Q: The target is a biotin-dependent enzyme from Rikenellaceae, possibly just one domain of it.

Target sequence: MSKKEELNPDYTTFIIDDTKYETIVPTKVSNRKAWERPNPNMITSFLPGTILELYVKEGDVVKAGDKLLLFEAMKMHTAITAPFDATVKAIKISTGDKVPKGELLIELK

Starting nanobody: QVQLQESGGGLVQAGGSLRLSCAASGSIYGIYAMGWYRQAPGKQREFVAISIGEQTNYAGSVKGRFTISRDNAKNTVYLQMNSLEPEDTAVYYCNVPDSFGDYWGQGTQVTVSA

Computed backbone of the complex, before any changes:
Amino acid sequence: MSKKEELNPDYTTFIIDDTKYETIVPTKVSNRKAWERPNPNMITSFLPGTILELYVKEGDVVKAGDKLLLFEAMKMHTAITAPFDATVKAIKISTGDKVPKGELLIELK
Amino acid sequence: QVQLQESGGGLVQAGGSLRLSCAASGSIYGIYAMGWYRQAPGKQREFVAISIGEQTNYAGSVKGRFTISRDNAKNTVYLQMNSLEPEDTAVYYCNVPDSFGDYWGQGTQVTVSA
Repeated sequence: MSKKEELNPDYTTFIIDDTKYETIVPTKVSNRKAWERPNPNMITSFLPGTILELYVKEGDVVKAGDKLLLFEAMKMHTAITAPFDATVKAIKISTGDKVPKGELLIELK
Repeated sequence: QVQLQESGGGLVQAGGSLRLSCAASGSIYGIYAMGWYRQAPGKQREFVAISIGEQTNYAGSVKGRFTISRDNAKNTVYLQMNSLEPEDTAVYYCNVPDSFGDYWGQGTQVTVSA
């Protein structure tokens, strides 16, 4: 019930602390499980933004570093690239889509 | 897992300059953006500058005085702060946006005396 002040490694909040927040942030040792990133095959948006261009289609084979899509955030553009060699399993977005942070864009296999 | 380490903060007189650095280490594949935020006592954290890809953007209050740059080979972002004013006094935090929770450094104190 009173979890309103708990910060999960919460996106933006717990950074400086000189007092209580050091104790609210789970100590890295005691509360940190061996959480790994969610499925690394899921390519997600790192900020809210707009899909400007797709460079791949479902079924394409890509190598690490290959551009998957052009992404606009904060009026700036960057390519989102393949983190490793993979095949494009699914594309969840279309050119022109506006997406929130954390949206699944492309699934790899 | 990404770890961020800031450095370069300190005490400086108004009109002076400081250069902050933030090095990223750990599992650092796919870092598209690195930036700086600051928090003055009693205030909410506010955006200062960000580099996304090869482009940059700044808060209006620092535009023209601060310059962000990156050395991608070192996964390091810098903030050159010129013409510092007492209002720039804050803890400065390095930030890397990420889908599952941003990465933040521990912060470096910048204090600008009149």

A: All structures and outcomes discussed here are computational predictions, not measurements.

Q: Numbering each chain sequentially, what does the replacement S99G do in the binder's CDR3?

A: The variant ranks better and becomes the incumbent. Serine hydrogen-bonds to target T44 and the S45 backbone, whereas glycine only grazes that stretch. The pose shifts: binder I52 gains packing on target F46, and binder F47 and N57 reach target I16, though binder D98 loses its backbone hydrogen bond to target K101. Removing the side chain may let the nanobody settle more comfortably.

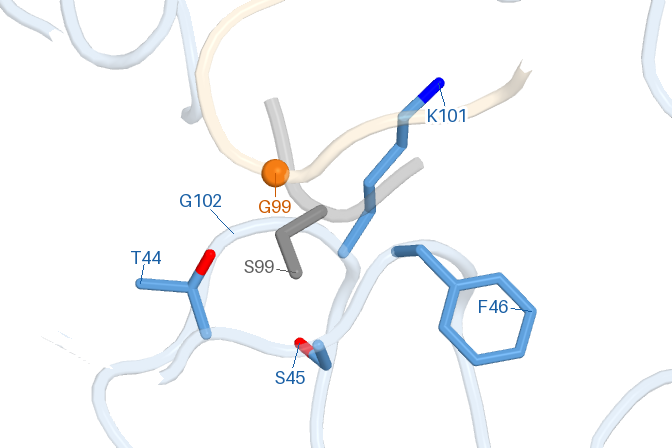
S99G beside target T44, S45 and F46, with the old side chain gray, the new one orange and target residues blue. The close-ups each come from a single predicted structure, whose polar contacts are dashed; the text goes by what most predictions agree on, which may be fewer bonds.

Q: With G99 carried forward, what about P97K in the same loop?

A: The predicted effect is strongly negative. Proline packs against target F46 and L47, and with lysine no reliable pose emerges. A flexible, charged side chain probably suits this hydrophobic patch poorly, and the loop also loses proline's rigidity.

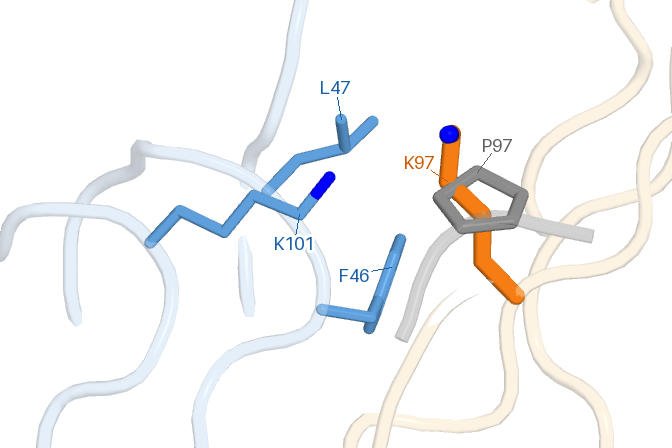
P97K laid onto the earlier design's pose, near target F46, L47 and K101.

Q: And D98F, next door?

A: The modelled interaction gets weaker. The incumbent's aspartate only brushes target F46 and K101, while phenylalanine packs on target P38. The shifted loop gains backbone hydrogen bonds to target K101, but binder F100 loses its packing on target P38 and T44. The new ring seems to displace a useful one.

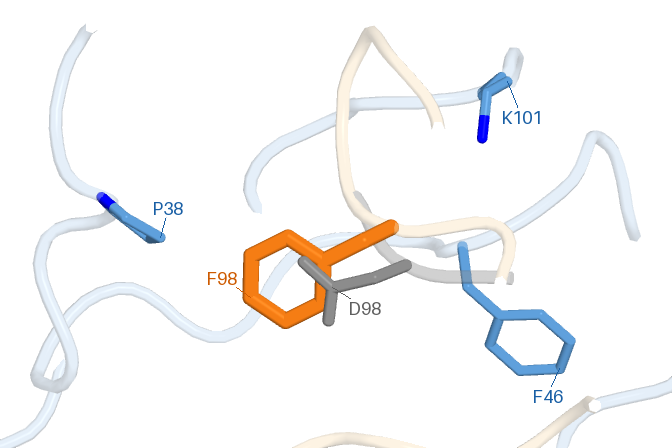
D98F with target P38, F46 and K101.

Q: How does D102Q fare, further along CDR3?

A: It ranks far worse. Aspartate forms a salt bridge with target K101, which neutral glutamine hardly touches. Binder F100 also leaves target T44. New backbone hydrogen bonds from the loop to that lysine do not compensate, suggesting that the charge pairing matters.

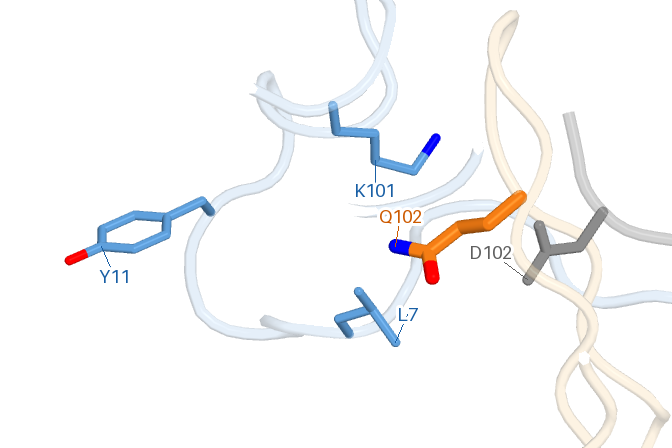
D102Q with target L7, Y11 and K101.

Q: What happens with Y32R in CDR1?

A: The predicted effect is negative. Tyrosine lies against target F46, T78, A79 and I80 and hydrogen-bonds to the T81 backbone. Arginine keeps that bond and the F46 contact but gives up the other packing as the pose moves. The ring's broad surface appears to count alongside its polar tip.

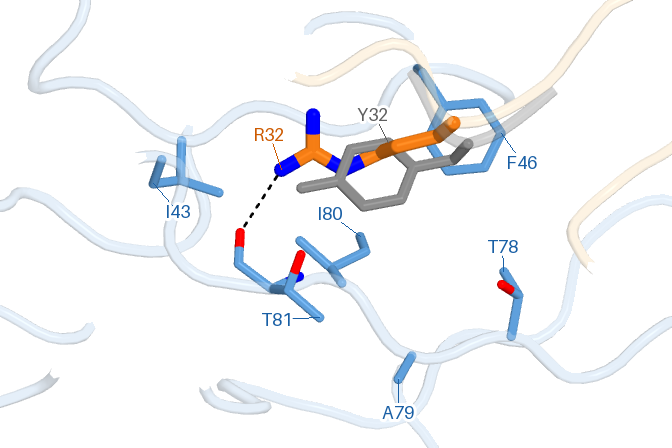
Y32R with target F46, T78, I80 and T81.

Q: What does G101L do in CDR3?

A: It weakens the modelled interaction. Glycine just grazes target W35, and leucine finds no consistent partner. Meanwhile binder F100 loses target T44 and binder N57 loses target I16. Leucine may disturb the loop while offering nothing in return.

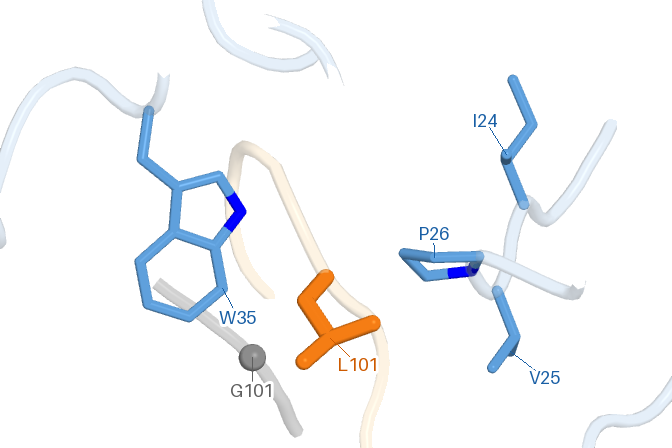
G101L with target I24, V25, P26 and W35.

Q: And G101Q at the same position?

A: The ranking is essentially unchanged, and the incumbent stays. Glutamine skims target W35 much as glycine does, so glycine is not indispensable here. Binder F47 and N57 lose target I16 without an evident penalty, suggesting that those contacts matter little.

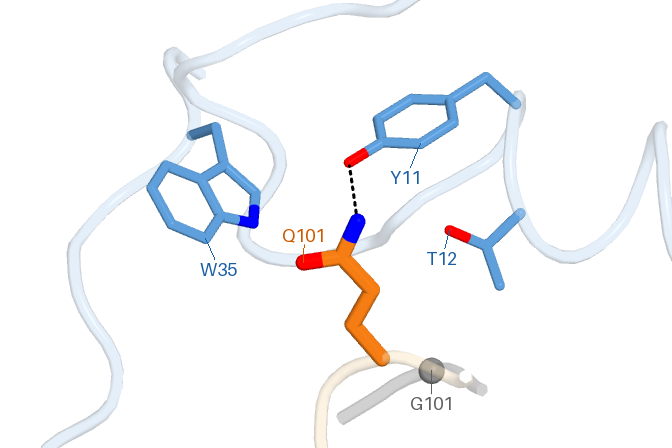
G101Q near target Y11, T12 and W35, with the old binder laid onto the new pose.

Q: What about its CDR3 neighbour, with F100T?

A: This variant ranks worse. Phenylalanine packs against target R37, P38, N39 and T44, whereas threonine makes only a glancing contact with target K4 in a shifted pose. The small polar side chain presumably cannot cover the same surface.

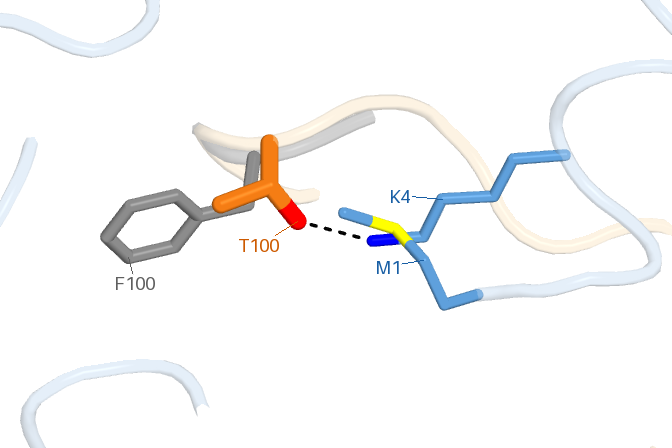
F100T near target M1 and K4, with the old binder laid onto the new pose.

Q: Back in CDR1, how does Y32Q do?

A: The modelled interaction gets much weaker. Glutamine still packs on target F46 and I80 and makes hydrogen bonds to T78 and the A79 backbone. It loses tyrosine's packing on those latter residues and the bond to the target's T81 backbone. As with arginine, polar contacts seem a poor substitute for the ring.

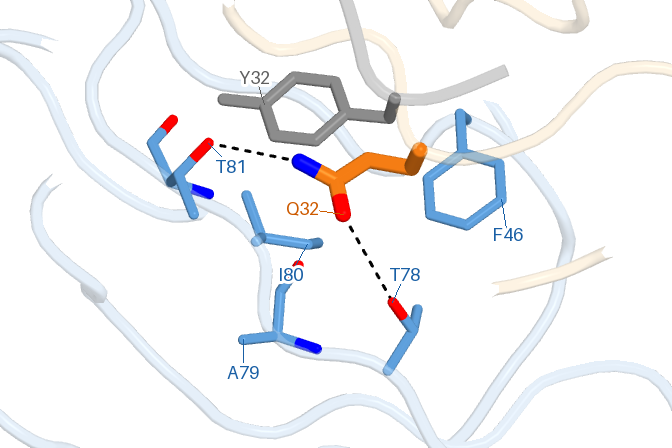
Y32Q with target F46, T78, A79, I80 and T81.

Q: What is the effect of I50A in CDR2?

A: The predicted effect is large and negative. Isoleucine packs on target M74, and the alanine variant has no dependable pose. A methyl group is probably too short to reach the methionine, leaving a gap in the hydrophobic contact.

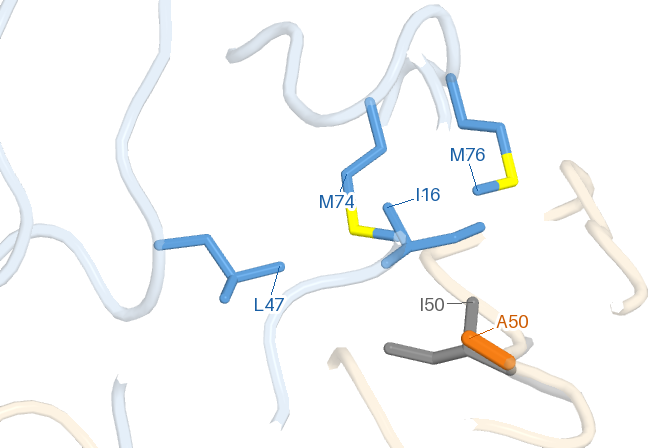
I50A laid onto the earlier design's pose, near target L47, M74 and M76.

Q: How does F100L compare in CDR3?

A: It ranks worse than the incumbent. Leucine keeps target P38 but loses R37, N39 and T44, and new packing of binder Y29 on target P40 does not make up the difference. Taken with threonine, this suggests the site needs a broad side chain as well as a hydrophobic one.

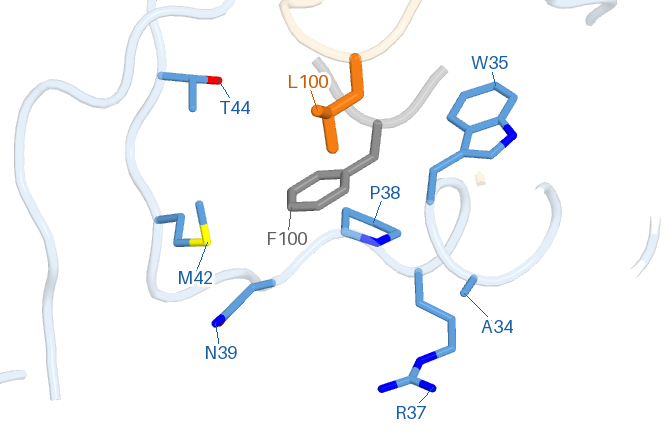
F100L with target R37, P38, N39 and T44.

Q: And G101Y beside it?

A: The predicted effect is negative. Tyrosine exchanges glycine's faint contact with target W35 for a hydrogen bond to the target's E36 backbone, and the pose shifts. The contacts do not explain the decline. So far this position accepts glutamine but neither of the more hydrophobic replacements.

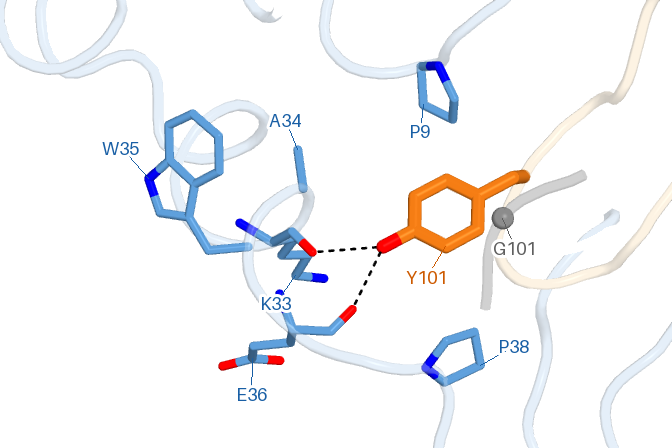
G101Y with target W35, E36 and P38.

Q: What does G53L do in CDR2?

A: The modelled interaction weakens. Glycine lightly touches target H77 and T78, while leucine packs on T78, and binder N57 gains a hydrogen bond to the target's M74 backbone. The pose moves, but these added contacts leave the poorer result unexplained.

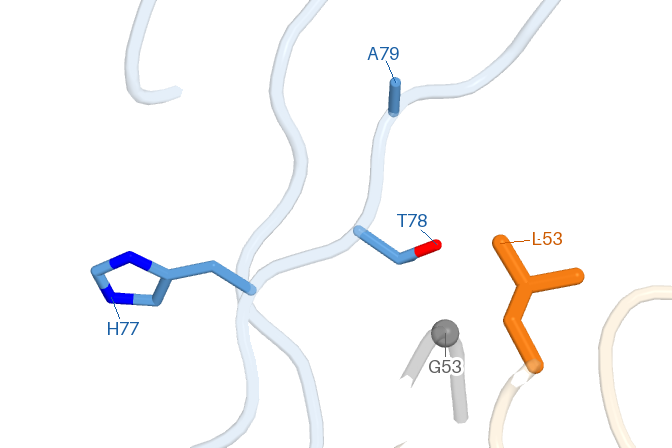
G53L with target H77, T78 and A79.

Q: What about A33V in CDR1?

A: It ranks far worse. Alanine packs against target F46, and with valine the prediction settles on no trustworthy pose. The likely reading is a close fit with no room for a branched side chain.

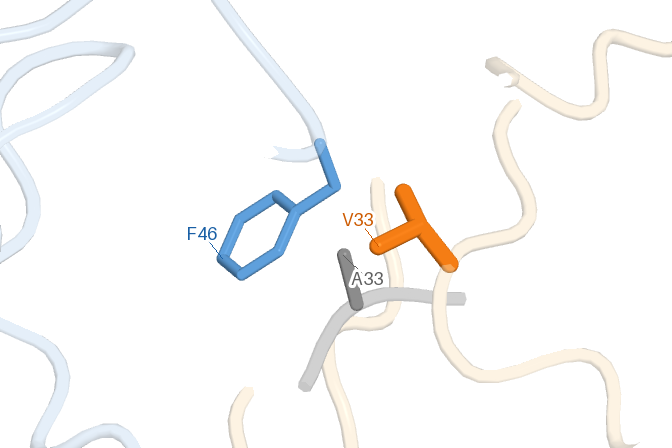
A33V with target F46.

Q: How does G53E fare in CDR2?

A: The predicted effect is positive, and this variant becomes the incumbent. Glutamate itself only brushes target T78, where glycine grazes both H77 and T78. In the shifted pose, binder I50 gains target M76 and binder N57 hydrogen-bonds to the target's M74 backbone, while contacts with target I16 and A73 drop away.

The N57 bond also appears with leucine, so it cannot alone explain the gain. A polar residue may suit this edge better, allowing the neighbouring packing to improve.

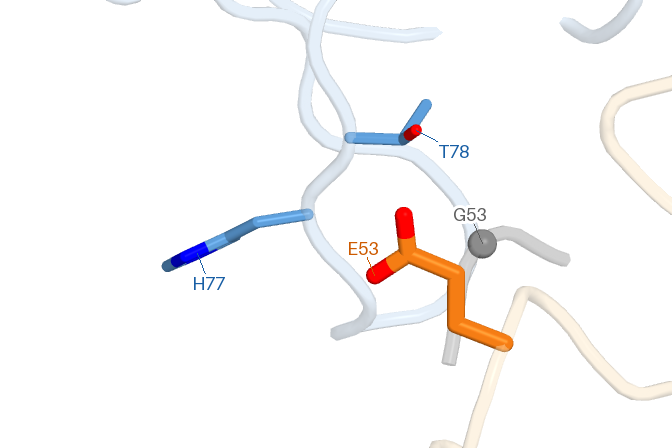
G53E with target H77 and T78.

Q: With G99 and E53 both in place, what does S51Y do in CDR2?

A: The modelled interaction becomes much weaker. Serine scarcely touches target M76, and tyrosine makes no lasting target contact. Binder I50 loses target M76, and binder Y29 loses a hydrogen bond to the target's A82 backbone. The bulky ring may disrupt how the loops sit.

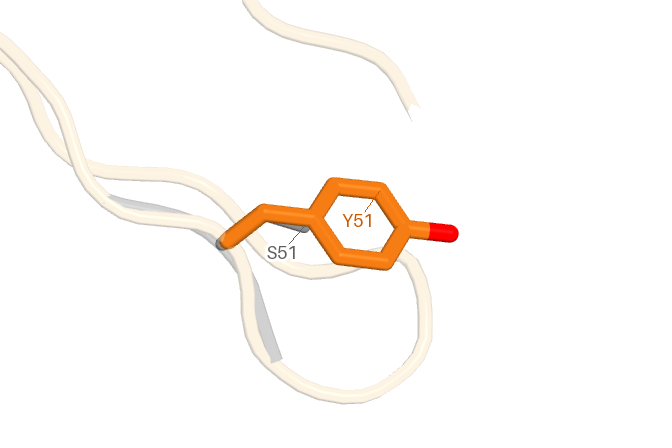
S51Y, with the old binder laid onto the new pose and no target residue close enough to draw.

Q: And D98N in CDR3?

A: The predicted effect is neutral, so it is not carried forward. Although the pose shifts, asparagine makes the same faint contacts with target F46 and K101 as aspartate. The charge here seems dispensable, unlike that of binder D102.

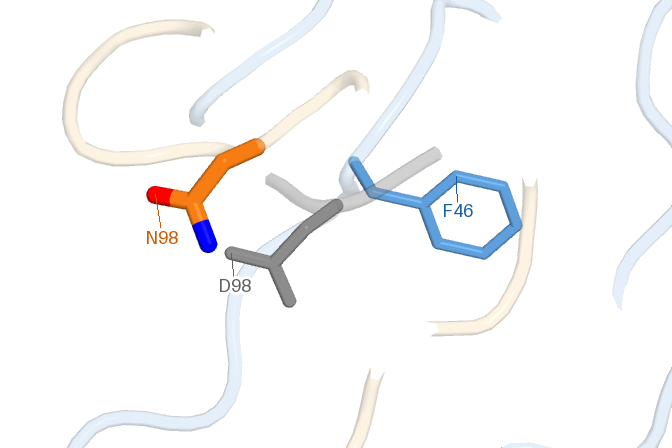
D98N with target F46.

Q: What happens with Q55N in CDR2?

A: The variant ranks worse. Asparagine still packs on target M76 but loses glutamine's hydrogen bond to the target's H77 backbone, probably because it is shorter. Binder I50 also loses target M76. Binder F47 gains target F14 and I16, and binder E53 bonds to target T78, without offsetting those losses.

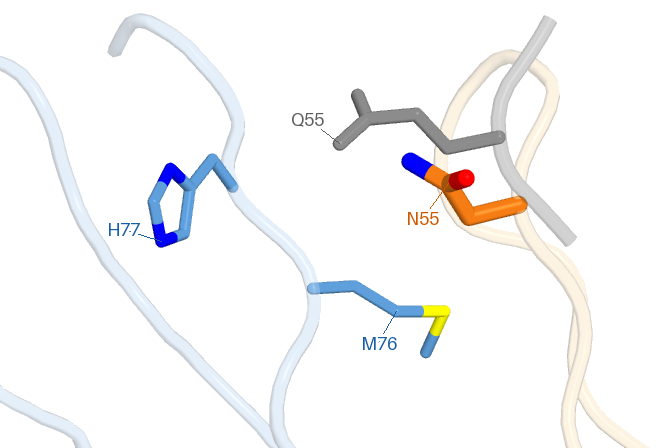
Q55N with target M76 and H77.

Q: What about G99R in CDR3?

A: Its predicted effect is sharply negative. Like glycine, arginine only skims the target around T44, S45 and F46, but binder A33 loses target F46 and binder F100 loses target T44. Since glycine also ranks above serine, this position appears to have little room for a side chain.

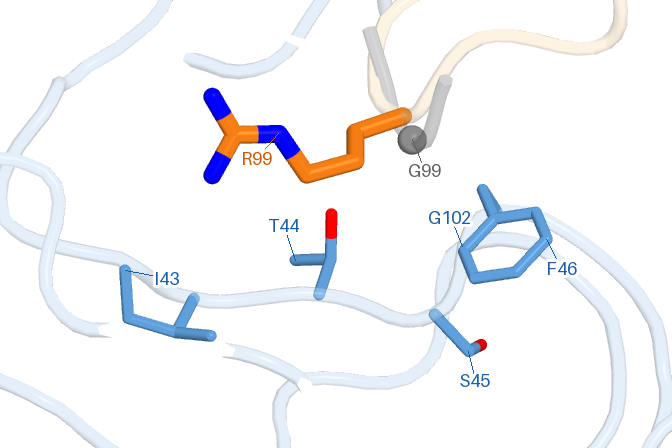
G99R with target I43, T44, S45, F46 and G102.

Q: Which design is best overall?

A: The incumbent with G53E+S99G, which ranks far better than the start and has a confidently predicted interface.

Final sequence: QVQLQESGGGLVQAGGSLRLSCAASGSIYGIYAMGWYRQAPGKQREFVAISIEEQTNYAGSVKGRFTISRDNAKNTVYLQMNSLEPEDTAVYYCNVPDGFGDYWGQGTQVTVSA

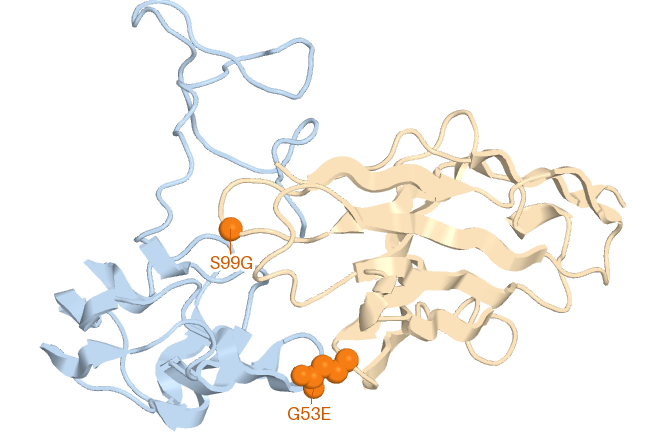
The final complex, with the target pale blue, the binder pale orange and the side chains that differ from the start as orange spheres.

Q: What does this target want from a binder?

A: The predictions favor close hydrophobic packing around target F46 and L47, supplied by binder Y32, a small A33 and P97. Aromatic rings are preferred at binder 32, which also bonds to the target's T81 backbone, and at binder 100, against target P38, N39 and T44. Target M74 and M76 suit a substantial hydrophobic side chain such as binder I50. Binder F47, I52 and Y29 add packing, though no variant tests them.

Among polar contacts, the predictions favor an acid at binder 102 opposite target K101 and glutamine's reach at binder 55 toward the target's H77 backbone. Glycine does best at binder 99, and glutamate at binder 53.

They disfavor extra bulk at binder 33, 51, 98 and 99, lysine at 97, leucine at 53, and leucine or tyrosine at 101. An added contact is no guarantee of stronger predicted binding, especially when it displaces the packing already there.